A nanobody against a mixed helix and strand surface of phosphoglycerate mutase

A surface that exposes both oily side chains and the edge of a beta strand poses two chemical problems at once. The side chains offer burial to a partner of complementary shape, while the strand offers hydrogen bonds only to a partner in the proper alignment. Phosphoglycerate mutase from Flavobacterium presents such a site, with charged residues around it, and the binder here is a nanobody.

The target sequence is: MKQIYLIFSLFLITSLYSQEATTTIYLIRHAEKADNSKDPELSAAGTTRAQKWAKYFKAKPIDYFFVTQYQITALTAWPIAEAQDKHLFETYDPTLPLMGLANKYRGKTLLITGHSNTIPAAINELLGSEVYTDIPETEFGNLYIITITGAKISHTRIKP

The starting nanobody is: EVQLQASGGGFVQPGGSLRLSCAASGSIEYFFAMGWFRQAPGKEREFVSAIFPSPSGYSYYADSVKGRFTISRDNSKNTVYLQMNSLRAEDTATYYCAPILYPLDYRGYDYWGQGTQVTVSS

Co-folded model of the target and the binder:
């Protein structure tokens, strides 16, 4: 009887210590651009889409916002972040593994706003296989959802 | 290395105006998406305004300052300005400028500096 309770207590303690945090990564392509310049702004349609993203994420708290050096990624994410009283963004290097970000921000919820080719490529690198293709140039509104708990990685793509 | 110097604070009566300046030195393009923040004693630092470097100069404001404050930039001087009109006692705070976009590895850097004091009092 005492040995069974000690073993049971050890399993409870080890179970609590082995509880793994879940890291959630949302990935979206920047919204529609106004022109084909080097560092374009949002179009009117892009501005409308950024507001639609803000509404979608209203009840989905985001801890950290990641964008590229191109202003359109920050402009897309700004209404999302502002609706959650967030005003600071980090730039990220889309050629680096997503697992590095996930490990640095373990247990947090991240939003990455990036580009039509680099988002699918980063996810495929994380998964170790070619699951997603480049986003067609005229296609907007895809949301990629990645969760990482220990060694387990889940992924899905939706168009909310 | 980018260094940020906020200036232009002072004492002003309610209803008055002040113009703050944030001069940046160095050459990292990300620091031209710039923001103003403020902190009153015993309160958390809060967002005031932000400006992006686009030709349109996208600018954003906290609800508490909309219509009274105007953010602008002068790219030839690497300087961001905050024109504060119709000042109220509630605007009394230390004002800081900081980048809105910053490199991933610099999250722990102190970009806030010492700020500039704005005091609105009769």
């Amino acid at each position: 009887m005492k040995q069974i309770y000690l073993i049971f207590s050890l399993f409870l303690i080890t179970s609590l210590y082995s509880q793994e945090a879940t890291t959630t990564i949302y990935l979206i392509r920047h919204a529609e651009k106004a022109d084909n310049s080097k560092d374009p702004e949002l179009s009117a349609a892009g501005t409308t889409r950024a507001q639609k993203w803000a509404k979608y994420f209203k009840a989905k708290p985001i801890d950290y916002f990641f964008v590229t050096q191109y202003q359109i990624t920050a402009l897309t994410a700004w209404p999302i972040a502002e609706a959650q009283d967030k005003h600071l963004f980090e730039t990220y290097d889309p050629t680096l593994p997503l697992m590095g970000l996930a490990n640095k921000y373990r247990g947090k919820t991240l939003l990455i706003t990036g580009h039509s080719n680099t988002i699918p490529a980063a996810i495929n690198e994380l998964l170790g296989s070619e699951v997603y293709t480049d986003i067609p140039e005229t296609e907007f509104g895809n949301l990629y959802i990645i969760t990482i708990t220990g060694a387990k990685i889940s992924h899905t793509r939706i168009k909310p | 290395e980018v260094q940020l110097q906020a200036s232009g604070g002072g004492f002003v009566q309610p209803g008055g105006s002040l113009r703050l300046s944030c001069a940046a030195s160095g050459s990292i393009e990300y620091f031209f998406a710039m923001g103003w923040f403020r902190q009153a004693p015993g309160k958390e630092r809060e967002f005031v305004s932000a400006i992006f470097p686009s030709p349109s100069g996208y600018s954003y404001y906290a609800d508490s300052v909309k219509g009274r404050f105007t953010i602008s930039r002068d790219n030839s001087k690497n300087t961001v300005y905050l024109q504060m009109n119709s000042l109220r006692a509630e605007d009394t705070a230390t004002y800081y400028c900081a980048p809105i976009l910053y490199p991933l590895d610099y999250r722990g850097y102190d970009y806030w500096g010492q700020g500039t004091q704005v005091t609105v009092s009769s």

Every structure and outcome described here comes from computation, and none from measurement. Residues are numbered sequentially along each chain, without an antibody numbering scheme.

In the starting model, the binder's framework residues Phe47 and Tyr60 join Ala50 and Phe52 of its second binding loop, CDR2, around target Trp78 on a helix. Further along CDR2, Ser54, Ser56 and Tyr58 meet target Glu41 in a loop. In CDR3, the backbones of Ile100 and Tyr102 form hydrogen bonds with the target strand at Phe89 and Thr91. This design is the initial running best, and each candidate is made from whichever design then holds that place.

Pro55Tyr in the binder, when compared with the running best, produces about equivalent predicted binding. The CDR2 proline only grazes target Glu41. Tyrosine rests against that glutamate, makes a backbone hydrogen bond to it and adds a hydrogen bond to target Asp35, while binder Leu104 loses contact with target Tyr105. Exposed hydrogen bonds may do little more than replace bonds to water, and the proline stays.

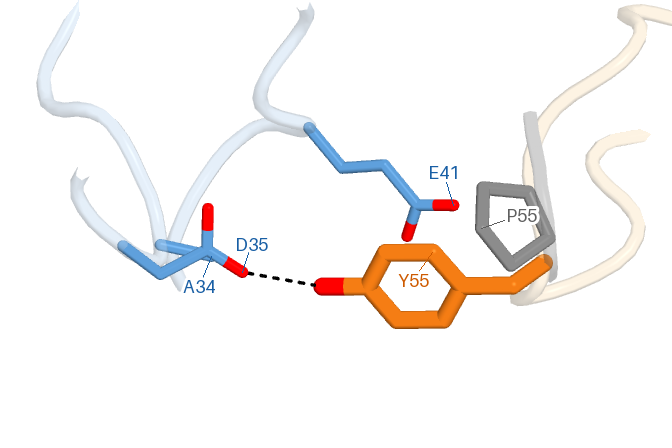
Pro55Tyr is shown with the old side chain in gray, the new one in orange, and target Ala34, Asp35 and Glu41 in blue. The close-ups each come from a single predicted structure, whose polar contacts are dashed; the text follows the consensus of the predictions, so the two can differ.

The likely effect of Tyr30Asn is that modelled binding gets neither stronger nor weaker. Neither side chain at this CDR1 position makes lasting contact with the target. Some contacts lapse elsewhere, including the hydrogen bond from binder Tyr58 to the backbone of target Leu42, without evident cost. The mutation is not kept.

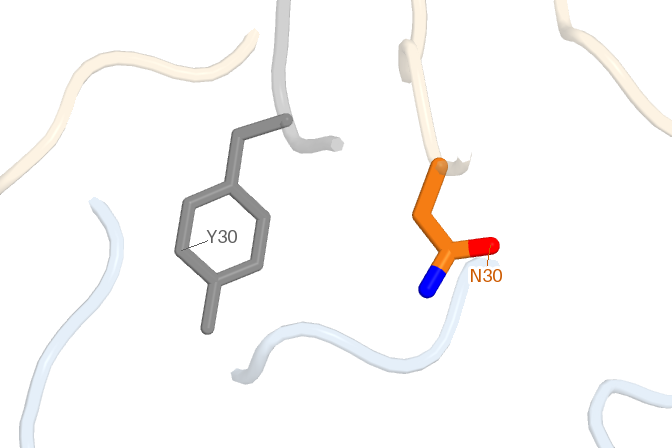
Tyr30Asn is shown with the old binder superimposed on the new pose and no target residue near enough to draw.

Tyr58Val on the binder brings predicted binding up against the running best. The CDR2 tyrosine lies against target Glu41 and Leu75 and hydrogen-bonds to the backbone of Leu42. Valine keeps both packing partners without that bond. Binder Ser54 also loses its hold on Glu41, and binder Ile100 parts from target Trp78. These losses do not explain a gain, though a compact, branched side chain may cover the same patch with less strain. Val58 is carried forward in the new running best.

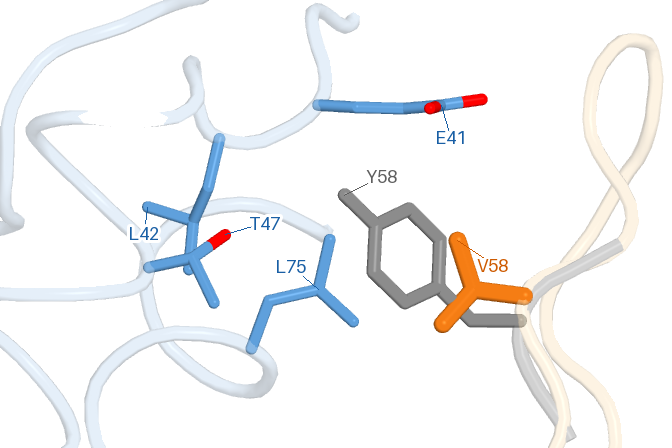
Tyr58Val is shown beside target Glu41, Leu42, Thr47 and Leu75.

It would seem that Phe52Trp leaves predicted affinity for the target much lower. Both rings at this CDR2 position touch Ala74, Leu75 and Trp78 on the target helix, but their surroundings differ. Binder Val58 loses target Leu75 and binder Tyr102 loses its backbone hydrogen bond to target Thr91, although binder Leu101 gains contact with target Glu90 and Thr91. The larger indole probably fits only by displacing other parts of the interface. Phe52 is retained.

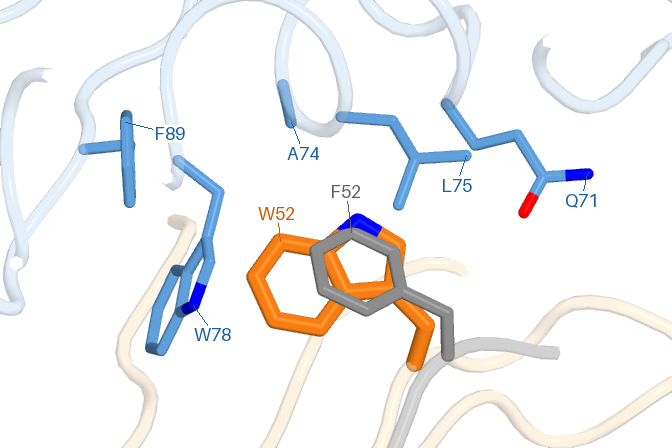
Phe52Trp is shown among target Gln71, Ala74, Leu75, Trp78 and Phe89.

Compared with the running best, Pro99Glu produces much the same computed binding. Proline and glutamate alike only brush target Leu88 from this CDR3 position, and binder Ser54 regains contact with target Glu41. The new carboxylate finds no partner on the target, which may be why it matters so little. The running best is unchanged.

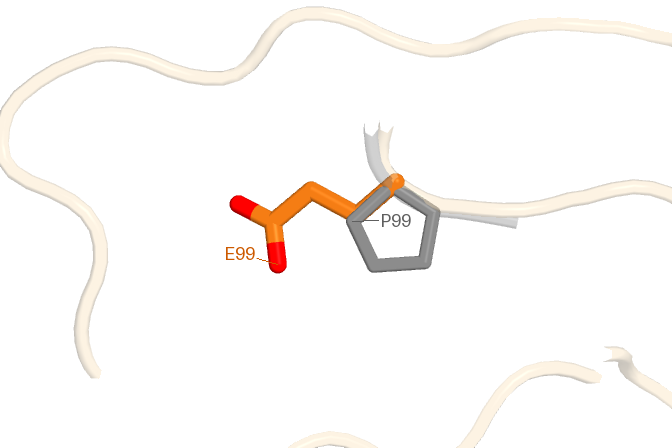
Pro99Glu is shown with no target residue close enough to appear.

The expected effect of Leu104His is that binding is neither strengthened nor weakened. The CDR3 leucine lies against target Phe66, Glu90 and Leu101. Histidine gives up this packing and has a backbone hydrogen bond to target Thr91. Either that bond compensates, or the hydrophobic patch contributes less than its appearance suggests. The binder keeps its leucine.

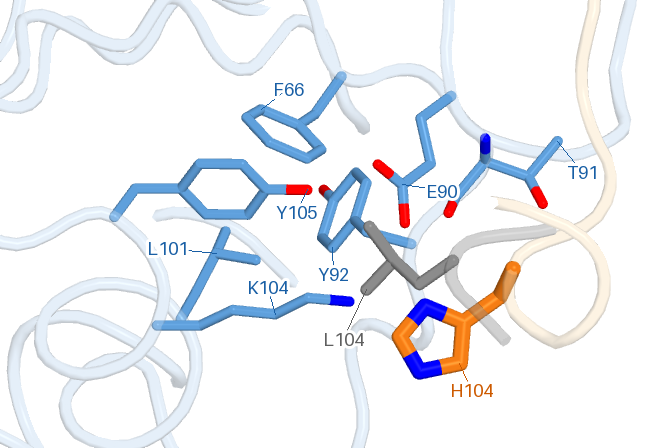
Leu104His is shown with target Phe66, Glu90, Thr91, Tyr92, Leu101, Lys104 and Tyr105.

With Phe52Met on the binder, predicted binding is down against the running best. Methionine still reaches target Leu75 and Trp78 but loses the contact that phenylalanine makes with Ala74. A flexible chain probably fills this space less fully than a flat ring. Together with the tryptophan result, this suggests a site that selects for size and shape as well as hydrophobicity, and Phe52 stays.

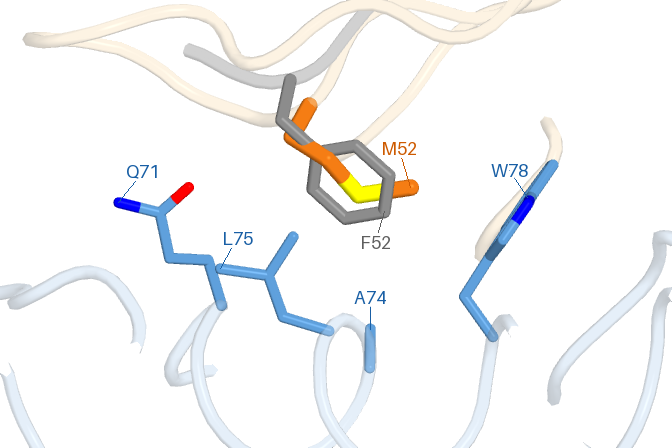
Phe52Met is shown against target Gln71, Ala74, Leu75 and Trp78.

Pro53Leu appears to leave computed affinity far lower. The CDR2 proline has only a glancing contact with target Gln71, and leucine has no stable partner. Binder Phe32 gains contact with target Gln69, and binder Ser54 a hydrogen bond to Gln71. In CDR3, however, Tyr102 loses its backbone bond to target Thr91, and Leu104 leaves target Phe66 and Leu101. The harm seems indirect, perhaps a change in how the whole nanobody sits, and the mutation is dropped.

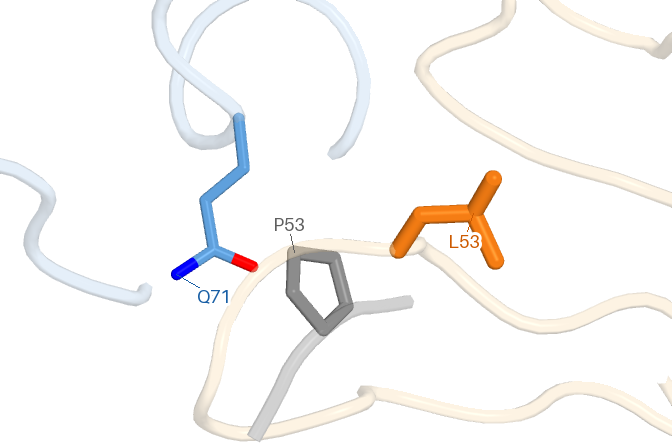
Pro53Leu is shown near target Gln71.

Val58Met in the binder produces looser predicted binding than the running best. Valine touches both target Glu41 and Leu75, whereas methionine keeps only Leu75. Since valine also outperforms tyrosine, the position seems to suit a short side chain that holds its bulk close to the backbone. Val58 remains.

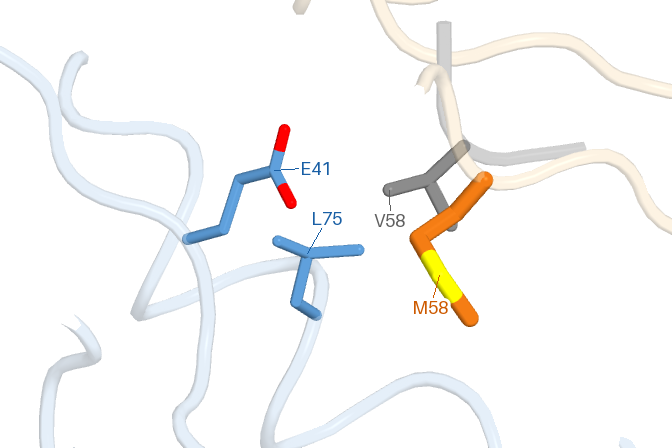
Val58Met is shown with target Glu41 and Leu75.

The likely effect of Ala50His is that modelled binding gets much weaker. The alanine methyl in CDR2 sits against target Trp78. Histidine touches Trp78 and also target His87, and binder Ser54 gains contact with target Glu41. Yet binder Val58, Tyr60 and Ile100 lose their packing against target Glu41, Leu75 and Phe89, respectively. A polar ring in a space suited to a methyl group plausibly wedges the surfaces apart, and alanine is kept.

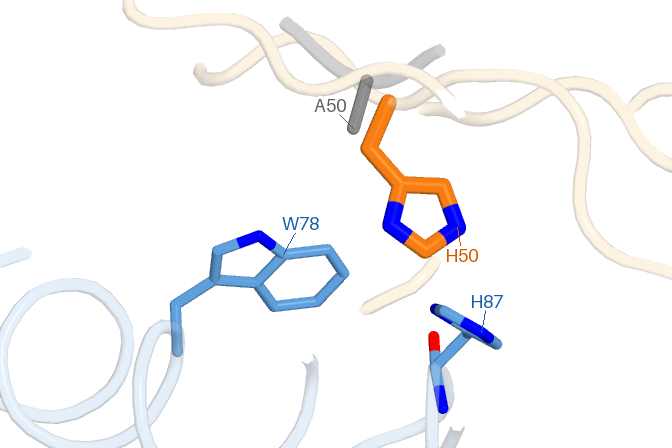
Ala50His is shown next to target Trp78 and His87.

Leu101Ile on the binder moves predicted binding up from the running best. This CDR3 residue lies between the two that pair with the target strand. Leucine contacts target Ala74 and Phe89, while isoleucine contacts Ala74 and Val67. As the side chains are isomers, the advantage presumably comes from shape. Branching at the beta carbon favors an extended backbone and may also fit better between helix and strand. Ile101 joins Val58 in the running best.

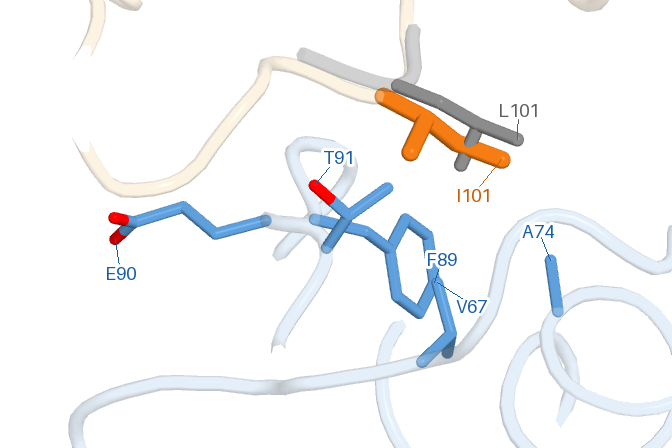
Leu101Ile is shown among target Val67, Ala74, Phe89, Glu90 and Thr91.

It would seem that Phe32Gln leaves predicted affinity about where it was. The CDR1 phenylalanine skims target Gln69, and glutamine skims both Gln69 and Asp39, while binder Ser56 gains a backbone hydrogen bond to target Glu41. The position is probably too peripheral to distinguish an aromatic ring from an amide. The mutation is not adopted.

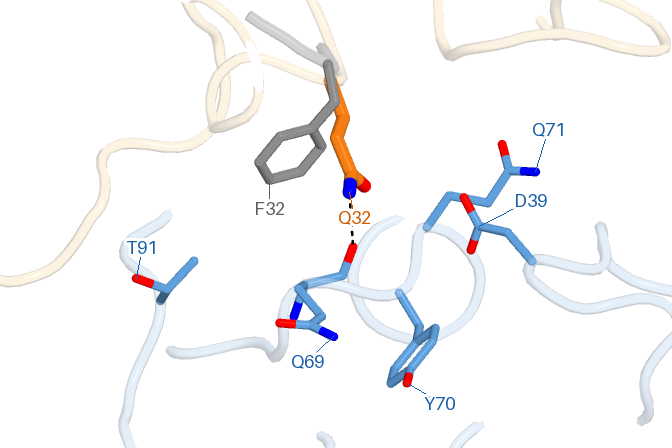
Phe32Gln is shown with target Asp39, Gln69, Tyr70, Gln71 and Thr91.

Leu104Pro, when compared with the running best, produces roughly equivalent modelled binding. Leucine's contacts with target Phe66, Leu101 and Tyr105 give way to proline resting on target Thr91, and binder Asp105 gains a salt bridge to target Lys104. As with histidine, the loop seems able to exchange hydrophobic packing for other contacts at little net cost. Leucine stays in place.

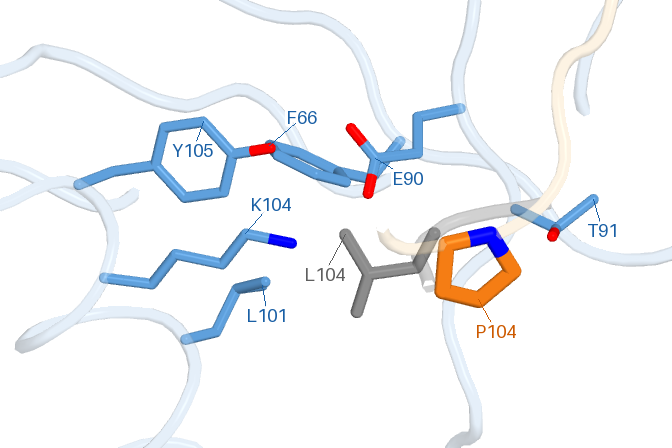
Leu104Pro is shown beside target Phe66, Glu90, Thr91, Leu101, Lys104 and Tyr105.

Pro103Ser is expected to make binding neither stronger nor weaker. Both residues make only marginal contact with target Thr91. The rigidity of proline is apparently dispensable at this point in CDR3, but serine offers no advantage and is not carried forward.

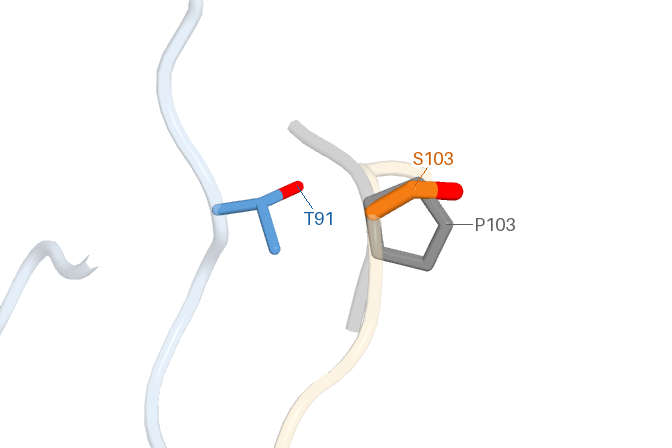
Pro103Ser is shown near target Thr91.

Ile101Phe on the binder takes predicted binding down from the running best. Phenylalanine touches target Val67 and Ala74 just as isoleucine does, so the contacts alone do not account for the loss. Both leucine and phenylalanine lack a beta branch and fare worse than isoleucine, which is consistent with a preference for that shape. Ile101 is retained.

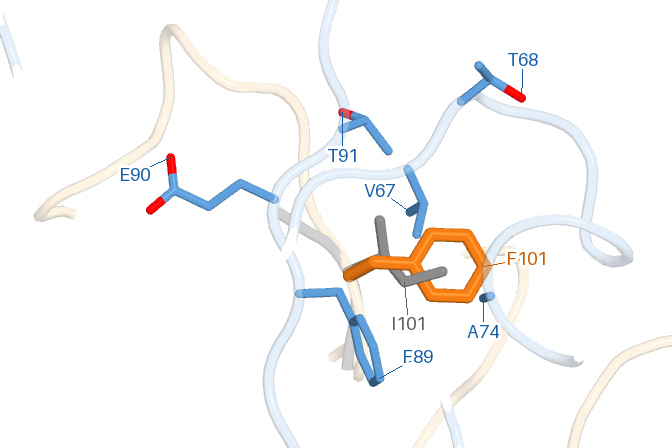
Ile101Phe is shown among target Val67, Thr68, Ala74, Phe89, Glu90 and Thr91.

Asp105Thr seems to leave computed affinity essentially unchanged. The CDR3 aspartate only just reaches target Lys104, and threonine makes no persistent contact. Binder Arg107 now lies against that lysine, which adds packing but brings two positive charges together. These effects may offset one another, and the aspartate is kept.

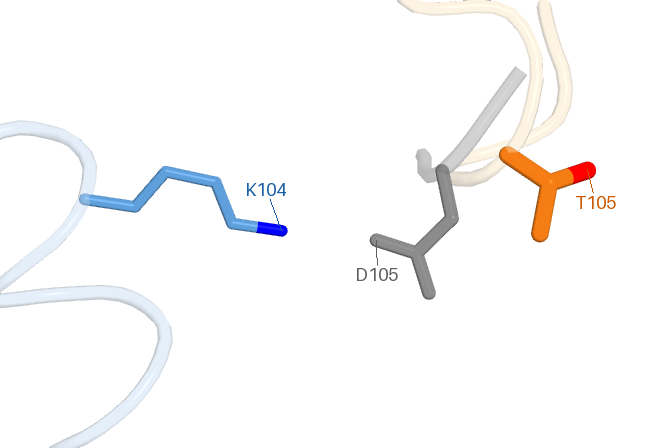
Asp105Thr is shown with target Lys104.

Pro53Tyr in the binder produces predicted binding on a par with the running best. A faint contact with target Gln71 is replaced by a faint one with target Asp39. Because tyrosine is tolerated, the large penalty for leucine here cannot be put down simply to added bulk or to the loss of proline, and the local contacts leave the difference unexplained. Pro53 stays.

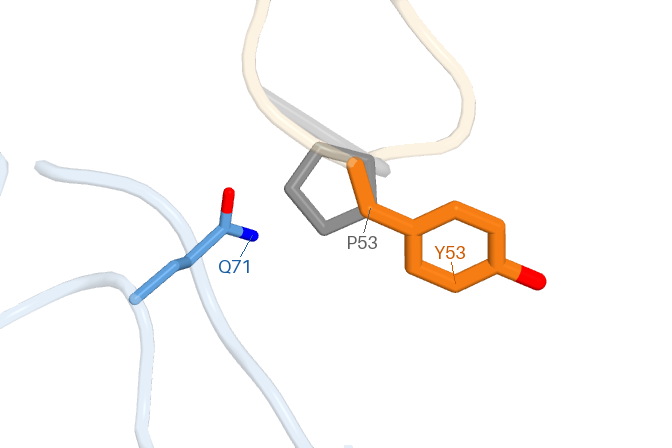
Pro53Tyr is shown near target Gln71.

The best design overall is Tyr58Val + Leu101Ile. It is predicted to bind far better than the starting nanobody, and its interface is modelled with confidence.

Its sequence is: EVQLQASGGGFVQPGGSLRLSCAASGSIEYFFAMGWFRQAPGKEREFVSAIFPSPSGVSYYADSVKGRFTISRDNSKNTVYLQMNSLRAEDTATYYCAPIIYPLDYRGYDYWGQGTQVTVSS

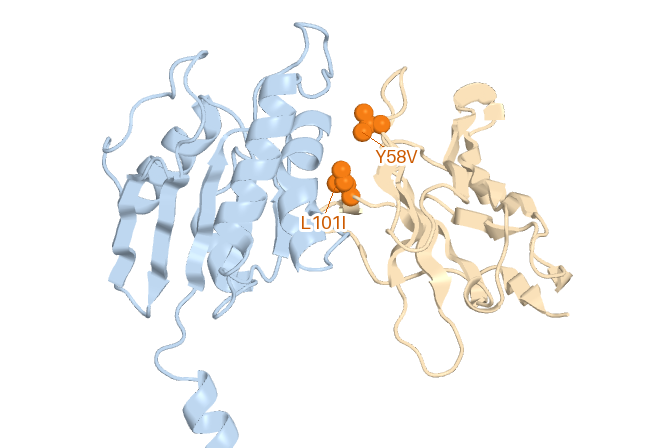
The final complex is shown with the target in pale blue, the binder in pale orange, and the side chains introduced by Tyr58Val + Leu101Ile as orange spheres.

The predictions favor a binder that fits closely around target Ala74, Leu75 and Trp78 while pairing its backbone with target Phe89 and Thr91. On the helix side, this means a very small residue such as alanine at binder position 50, phenylalanine at 52 and a short, branched valine at 58, supported by the framework aromatics Phe47 and Tyr60. On the strand side, it means keeping the backbone hydrogen bonds of binder Ile100 and Tyr102, with an isoleucine between them reaching target Val67 and Ala74.

The predictions disfavor larger rings at binder positions 50, 52 and 101, tyrosine at 58, flexible methionine at 52 or 58, and leucine at 53. The substitutions tried at 30, 32, 55, 99, 103, 104 and 105 make little difference, even when they bring a hydrogen bond or salt bridge. At this site, the modelled gains come from refining the shape of hydrophobic side chains already in the interface.